Q: The target is a YqcC-like domain-containing protein from Psychromonas: MLKIESELKKRRLILPLLTALEDELRNKGLWQEIKPDQQALDSREPFAIDSLSFVQWLQFIFLDKMAKLVRLPQPLPSGMQVLPMAQEYFKSLPVNSAEITDIIGRIDLLFSE

The starting design is a 67-residue minibinder: MDEEELRERLRRMLREDPEFVQLNIPGFPDSYLRGEEPSEEDLARFEAIMADIDATVDSLIRFLRRP

A model of the two together, with the target as the first chain:
Amino acid sequence: MLKIESELKKRRLILPLLTALEDELRNKGLWQEIKPDQQALDSREPFAIDSLSFVQWLQFIFLDKMAKLVRLPQPLPSGMQVLPMAQEYFKSLPVNSAEITDIIGRIDLLFSE
Amino acid sequence: MDEEELRERLRRMLREDPEFVQLNIPGFPDSYLRGEEPSEEDLARFEAIMADIDATVDSLIRFLRRP
Repeated sequence: MLKIESELKKRRLILPLLTALEDELRNKGLWQEIKPDQQALDSREPFAIDSLSFVQWLQFIFLDKMAKLVRLPQPLPSGMQVLPMAQEYFKSLPVNSAEITDIIGRIDLLFSE
Repeated sequence: MDEEELRERLRRMLREDPEFVQLNIPGFPDSYLRGEEPSEEDLARFEAIMADIDATVDSLIRFLRRP
């Protein structure tokens, strides 16, 4: 009951949030049009820390994997903590990241139930 | 957020959100997406990450502070 309702909520709400995150990354000039080499994307390190920047990880790993997971029958993850990493990464960049971190916080909240 | 608070948040993520962590190690997400069992190599790598949380947190902080 709670698990089914939570799963349906995640599936219903996650794609609009991923789309909004992409739109804000584009609006702030943080969207990379050229895909990294497959070797970088095949990193075996957590968050691809040996080969990607945080924003490349968001775009080419996180957004891609989450969109694929929504279409699969297995349960979505029951926990997510992207916001602390995003807040640290963006605080020193010369961009206004308020909309980006707001969307990321909504994603974290959605998956924290 | 100061560094010590960030470290505690990242430590908590690694200990309490293992499904999220697994999805962010690319070899694991691909096998998971295909409904396949992870390789012994992938499992050993995940276990090593989980066995040395503080080293992983150090690496994440350096990662987040690179431009």

Where do they meet?

A: The site includes a target loop carrying Arg44, Glu45, Pro46 and Phe47, a second loop around Pro77 and Met80, and helices presenting nonpolar Phe54, Trp57, Leu69 and Met85 alongside charged Lys65 and Glu88. All structures and binding effects here are computed, and only experiments could confirm them.

Q: Binder Asn24 lies against target Phe47 and Trp57, making a backbone-to-backbone hydrogen bond with the former and also bonding to the latter. Does the p.Asn24Lys mutant hold on as well as the start?

A: No, it is predicted to hold on far less well, and no reliable bound arrangement emerges. A long, charged lysine probably cannot replace a compact amide beside these rings.

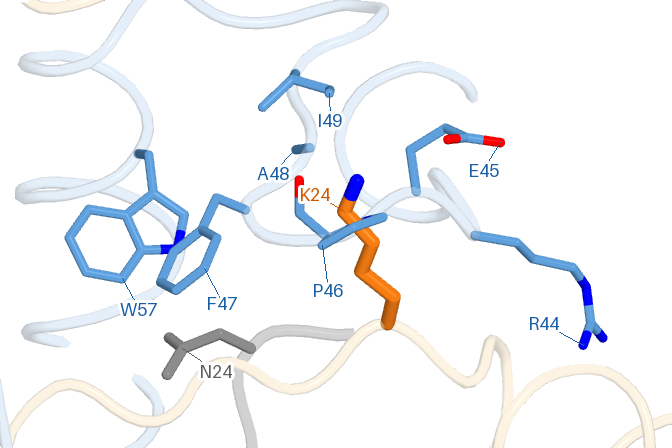
The p.Asn24Lys mutant is overlaid on the earlier pose, with the old side chain gray, the new one orange and target residues, including Phe47 and Trp57, blue. These views use one predicted model apiece and draw its polar contacts as dashes; the text goes by what most predictions agree on, which may be fewer bonds.

Q: Binder Phe20 nestles among target Phe47, Phe62, Met80 and Val82. Tell me whether p.Phe20Asp affects binding.

A: It seems to: predicted binding weakens sharply, leaving the binder's placement uncertain. The likely cost is losing a ring that fits this greasy patch, compounded by burying a charge.

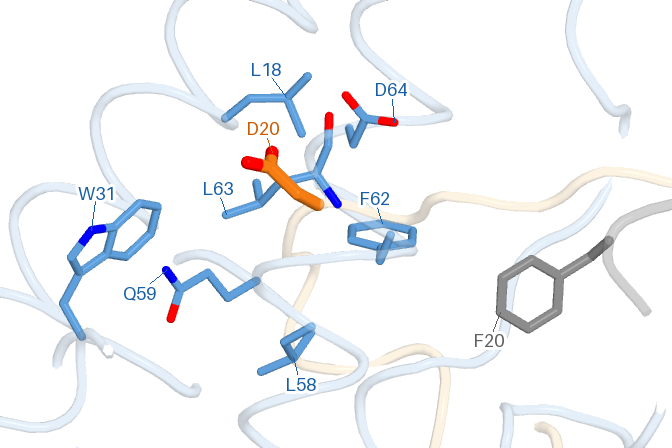
The p.Phe20Asp mutant is overlaid on the earlier pose, with target Leu58, Phe62 and Leu63.

Q: Besides Phe20 in that patch, the binder has Ile25 grazing target Arg44, Glu45 and Pro46, and Leu33 against target Lys68, Leu69 and Leu72. In which direction does p.Phe20Tyr + p.Ile25Val + p.Leu33Asn push binding?

A: Steeply downward in the prediction, with no dependable complex. A buried hydroxyl or lost nonpolar packing could be responsible, but the effects cannot be separated.

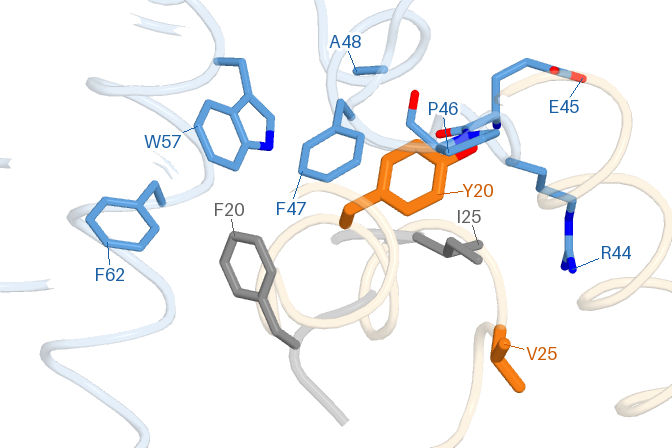
Substitutions p.Phe20Tyr + p.Ile25Val are overlaid on the earlier pose, with target Pro46, Phe47 and Phe62.

Q: Leu6, in the binder's first helix, touches target Pro84 and Glu88. Does p.Leu6Trp hold on as well?

A: No, its modelled grip is far weaker and its position unresolved. Tryptophan may be too bulky against this target helix.

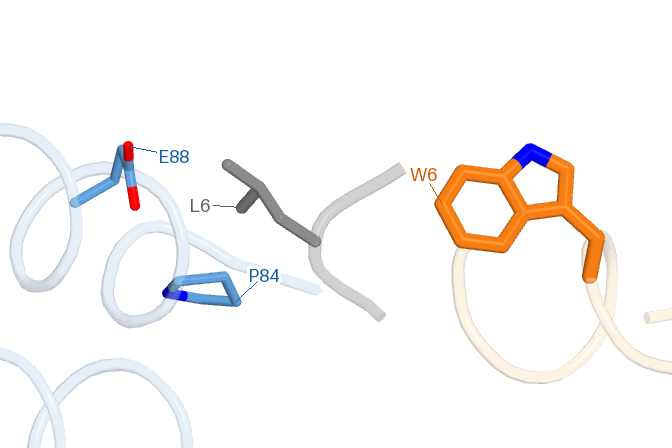
The p.Leu6Trp mutant is overlaid on the earlier pose, with target Pro84 and Glu88.

Q: Back at binder Phe20 and its nonpolar patch, tell me whether p.Phe20Thr affects binding.

A: It seems to: computed binding falls greatly, without a convincing pose. Threonine is uncharged, so losing the large ring appears damaging in itself.

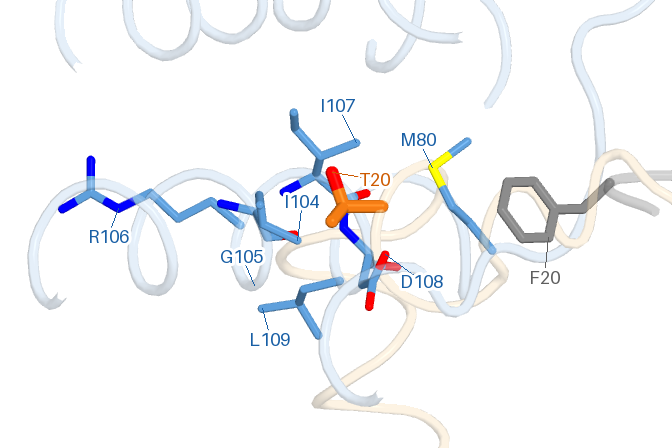
The p.Phe20Thr mutant is overlaid on the earlier pose, with target Met80, Ile104 and Ile107.

Q: Thr56, in the binder's fifth helix, only brushes target Pro46. Which way does p.Thr56Phe push binding?

A: Upward, by prediction, so this mutant replaces the start as the current lead. Phe56 rests on target Pro46 and Phe47, probably covering nonpolar loop surface that threonine cannot reach. That apparently outweighs some lost packing by binder Leu6, Leu10 and Met13.

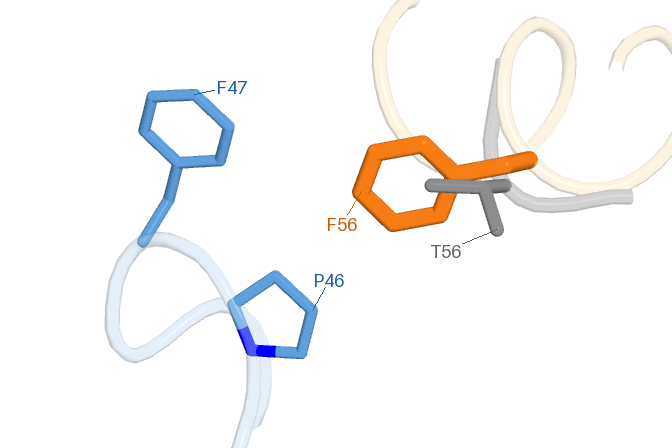
Substitution p.Thr56Phe is shown with target Pro46 and Phe47.

Q: Binder Leu6 now touches target Glu88, and binder Ile49 meets target Pro46. Binder Arg65 forms a salt bridge with target Glu88, near target Lys91. Does p.Leu6Gly + p.Ile49Leu + p.Arg65Trp hold on as well as the current lead?

A: No, it is expected to hold on much less well, and it cannot be placed reliably. Glycine may loosen the first helix, and tryptophan cannot keep the salt bridge, though neither effect is isolated.

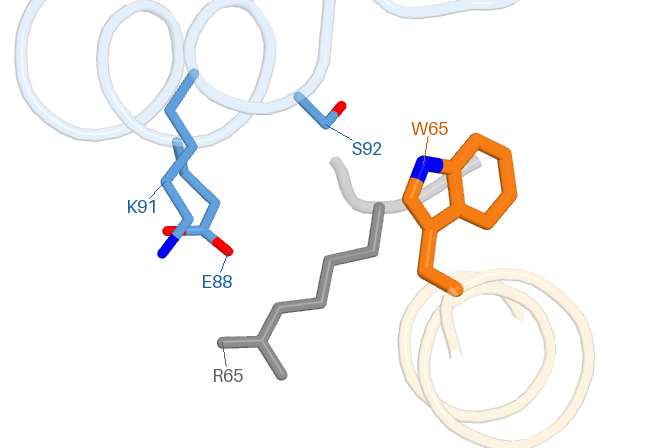
Substitution p.Arg65Trp is overlaid on the earlier pose, with target Glu88 and Lys91.

Q: Binder Asn24 bonds to target Phe47's backbone, binder Gly27 skims target Arg44, and binder Phe56 covers target Pro46 and Phe47. Tell me whether p.Asn24Asp + p.Gly27Pro + p.Phe56Leu affects binding.

A: It seems to: predicted binding weakens greatly, with no settled arrangement. All three face one target loop, where a new charge, a constrained backbone or a smaller side chain could each spoil the fit.

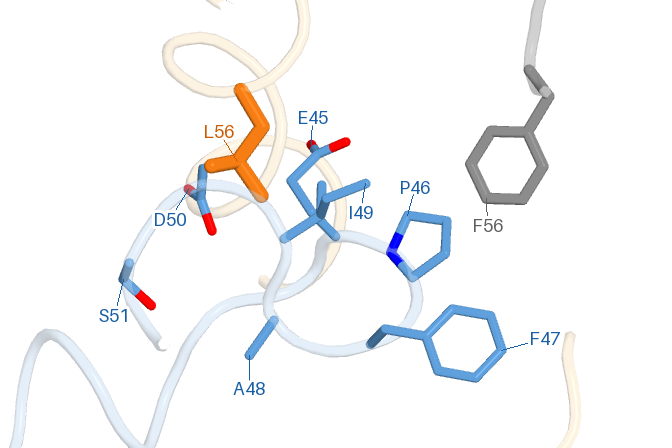
Substitution p.Phe56Leu is overlaid on the earlier pose, with target Pro46, Phe47 and Ile49.

Q: Binder Glu19 hydrogen-bonds to target Ser78, binder Leu60 touches target Phe47, and binder Arg65 pairs with target Glu88. Where does p.Glu19Asp + p.Leu60Trp + p.Arg65Phe push binding?

A: Far downward, as modelled, and the pose is uncertain. Aspartate's shorter reach, crowding by tryptophan and the missing charge pair are all candidates.

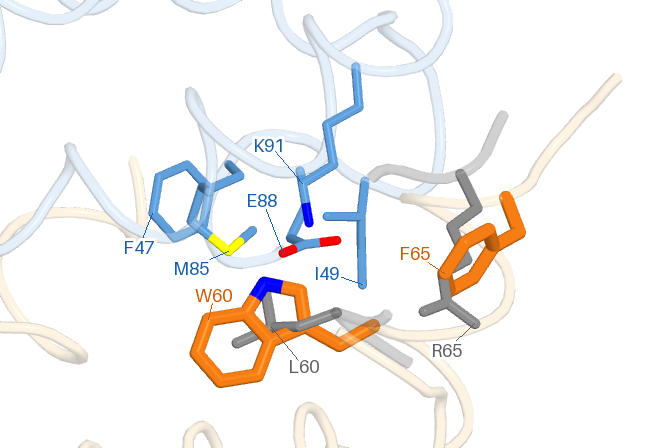
Substitutions p.Leu60Trp + p.Arg65Phe are shown with target Phe47, Met85 and Glu88.

Q: Asp17, in a binder loop, touches target Gly79 and hydrogen-bonds to target Gln81. Does p.Asp17Asn hold on as well?

A: Yes, about as well in the prediction. Asn17 touches both residues without the hydrogen bond, suggesting that neither the bond nor the charge is essential. The current lead stays.

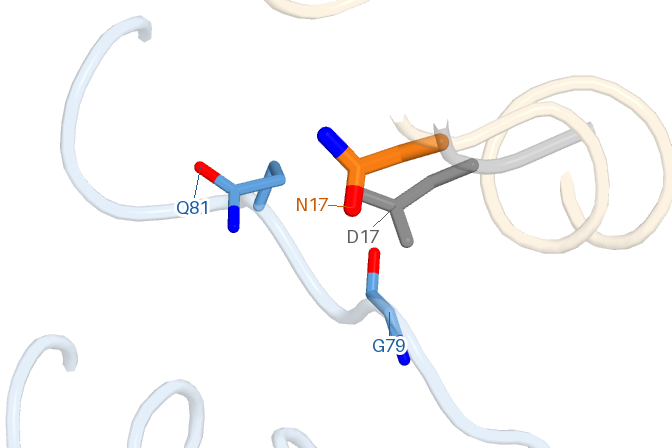
Substitution p.Asp17Asn is shown with target Gly79 and Gln81.

Q: Pro26, in the binder's third helix, leans on target Arg44. Tell me whether p.Pro26Asn affects binding.

A: It doesn't appear to change predicted binding, and it is not kept. Asn26 only grazes target Pro46 and Phe47, while binder Asp30 loses its salt bridge to target Arg44, so those arginine contacts may contribute little.

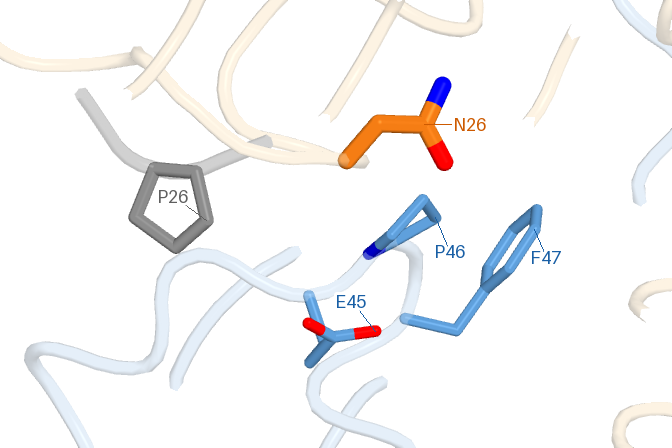
Substitution p.Pro26Asn is shown with target Pro46 and Phe47, the old binder overlaid on the new pose.

Q: Binder Asp17 meets target Gly79 and Gln81, binder Pro18 has no lasting contact, and binder Pro29 touches target Lys65. In which direction does p.Asp17Asn + p.Pro18Arg + p.Pro29Phe push binding?

A: Upward, as computed, and all three enter the current lead. Asn17 touches target Gln81, Arg18 finds no steady partner, and Phe29 reaches target Leu69 as well as Lys65. A ring against leucine and lysine's hydrocarbon stem is a plausible gain, but Phe29 never appears alone, so the credit stays with the combination.

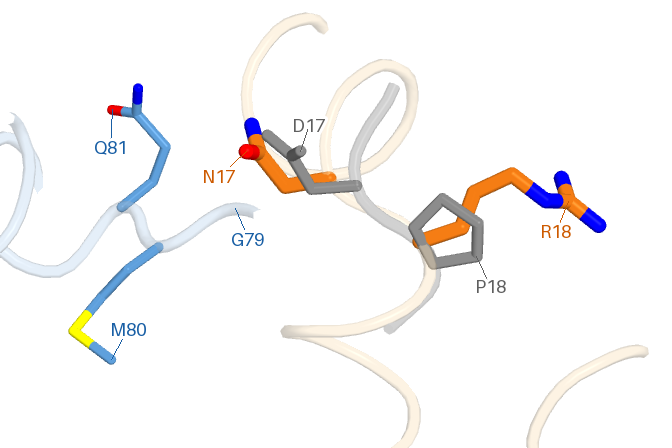
Substitutions p.Asp17Asn + p.Pro18Arg are shown with target Gly79, Met80 and Gln81.

Q: Leu64, in the binder's fifth helix, sits against target Phe54, Met85 and Glu88. Does p.Leu64Met hold on as well?

A: Yes, its predicted hold is about the same. Met64 keeps the latter two contacts but loses target Phe54, while binder Phe63 gains target Trp57. A flexible nonpolar replacement seems tolerated, though it is not carried forward.

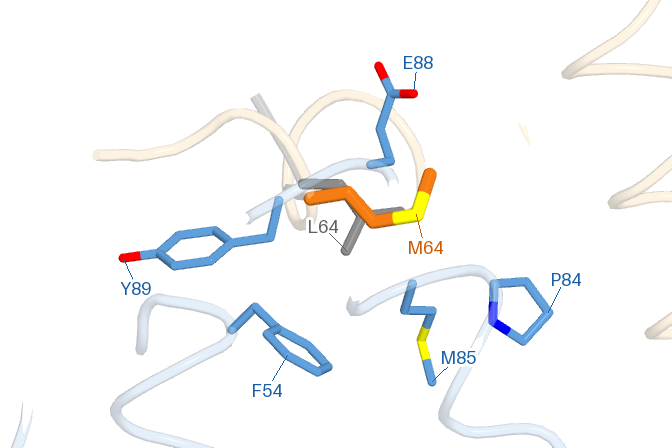
Substitution p.Leu64Met is shown with target Phe54, Met85 and Glu88.

Q: Arg45, in the binder's fourth helix, scarcely reaches the target's Glu45. Tell me whether p.Arg45Glu affects binding.

A: It seems to: predicted binding improves, making this the current lead. The new glutamate rests on target Pro46 but also approaches target Glu45, which should repel it, so local contacts do not fully explain the gain. Adjustments elsewhere may help: binder Met13 reaches target Met85, and binder Asn17 hydrogen-bonds to target Met80's backbone.

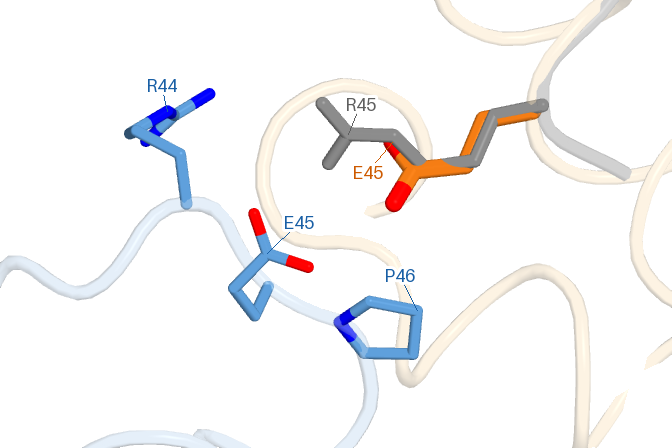
Substitution p.Arg45Glu is shown with target Arg44, Glu45 and Pro46.

Q: Binder Glu19 engages target Pro77 and Ser78, and binder Arg65 pairs with target Glu88. Binder Phe20 now touches target Phe47, Trp57, Met80, Val82 and Met85. Which way does p.Glu19Asp + p.Phe20His + p.Arg65Gly push binding?

A: Sharply downward in the prediction, with no trustworthy placement. A smaller, more polar ring may suit the patch poorly, consistent with the other Phe20 mutants, but the accompanying substitutions could also contribute.

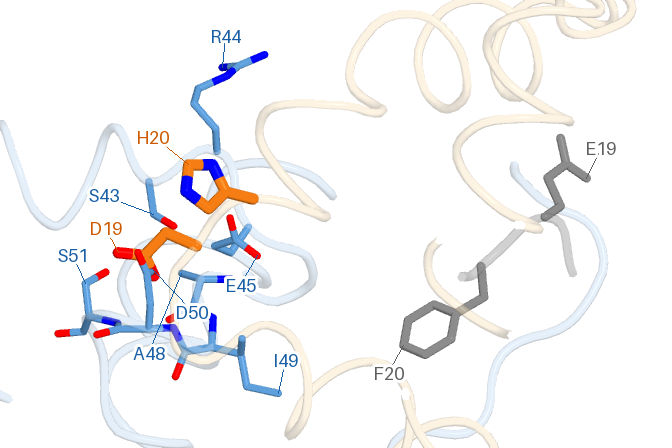
Substitutions p.Glu19Asp + p.Phe20His are overlaid on the earlier pose, with target Arg44, Glu45 and Ile49.

Q: Binder Pro26 touches target Arg44; binder Phe56 covers target Pro46, Phe47 and Ile49; and binder Leu64 meets target Phe54, Met85 and Glu88. Does p.Pro26Tyr + p.Phe56Val + p.Leu64Ile hold on as well?

A: No, it is predicted to hold on far less well. Tyr26 lies against target Asp42, Val56 has no stable contact, and Ile64 loses target Phe54. Removing the Phe56 ring is a reasonable suspect, given its earlier benefit, but this mutant does not isolate it.

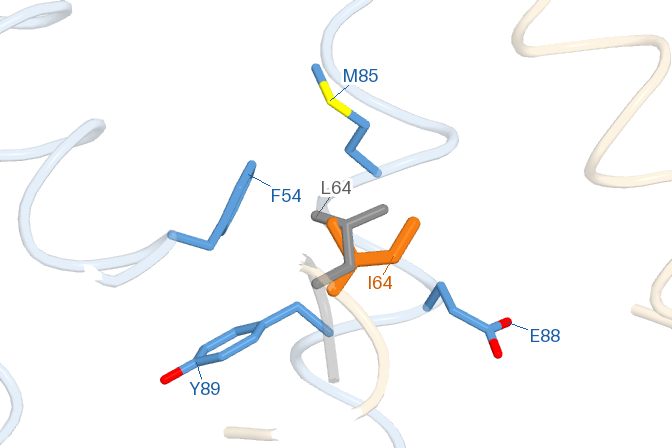
Substitution p.Leu64Ile is shown with target Phe54, Met85 and Glu88.

Q: Which design comes out best overall?

A: The one carrying p.Asp17Asn + p.Pro18Arg + p.Pro29Phe + p.Arg45Glu + p.Thr56Phe, predicted to bind far better than the start, with a confidently modelled interface: MDEEELRERLRRMLRENREFVQLNIPGFFDSYLRGEEPSEEDLAEFEAIMADIDAFVDSLIRFLRRP

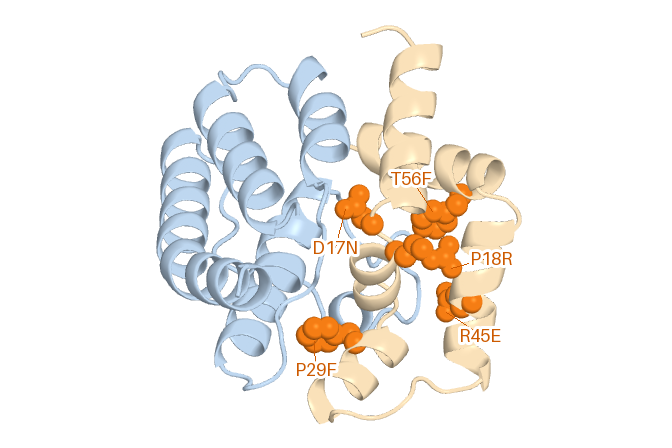
The whole final complex shows the target in pale blue, the binder in pale orange and side chains differing from the start as orange spheres.

Q: What does this target want from a binder?

A: The predictions favor nonpolar rings around target Phe47: binder Phe20 in the patch with target Met80 and Val82, and binder Phe56 over target Pro46. They also favor compact, neutral Asn24 on the binder, hydrogen-bonding to target Phe47 and Trp57.

Elsewhere on the binder, they prefer glutamate to arginine at 45, and favor Asn17, Arg18 and Phe29 as a set. Position 64 accepts leucine or methionine, and 26 proline or asparagine. They argue against small or polar residues at 20, lysine at 24 and tryptophan at 6. Keeping binder Glu19 for target Ser78 and binder Arg65 for target Glu88 looks prudent, although that evidence comes only from combined substitutions.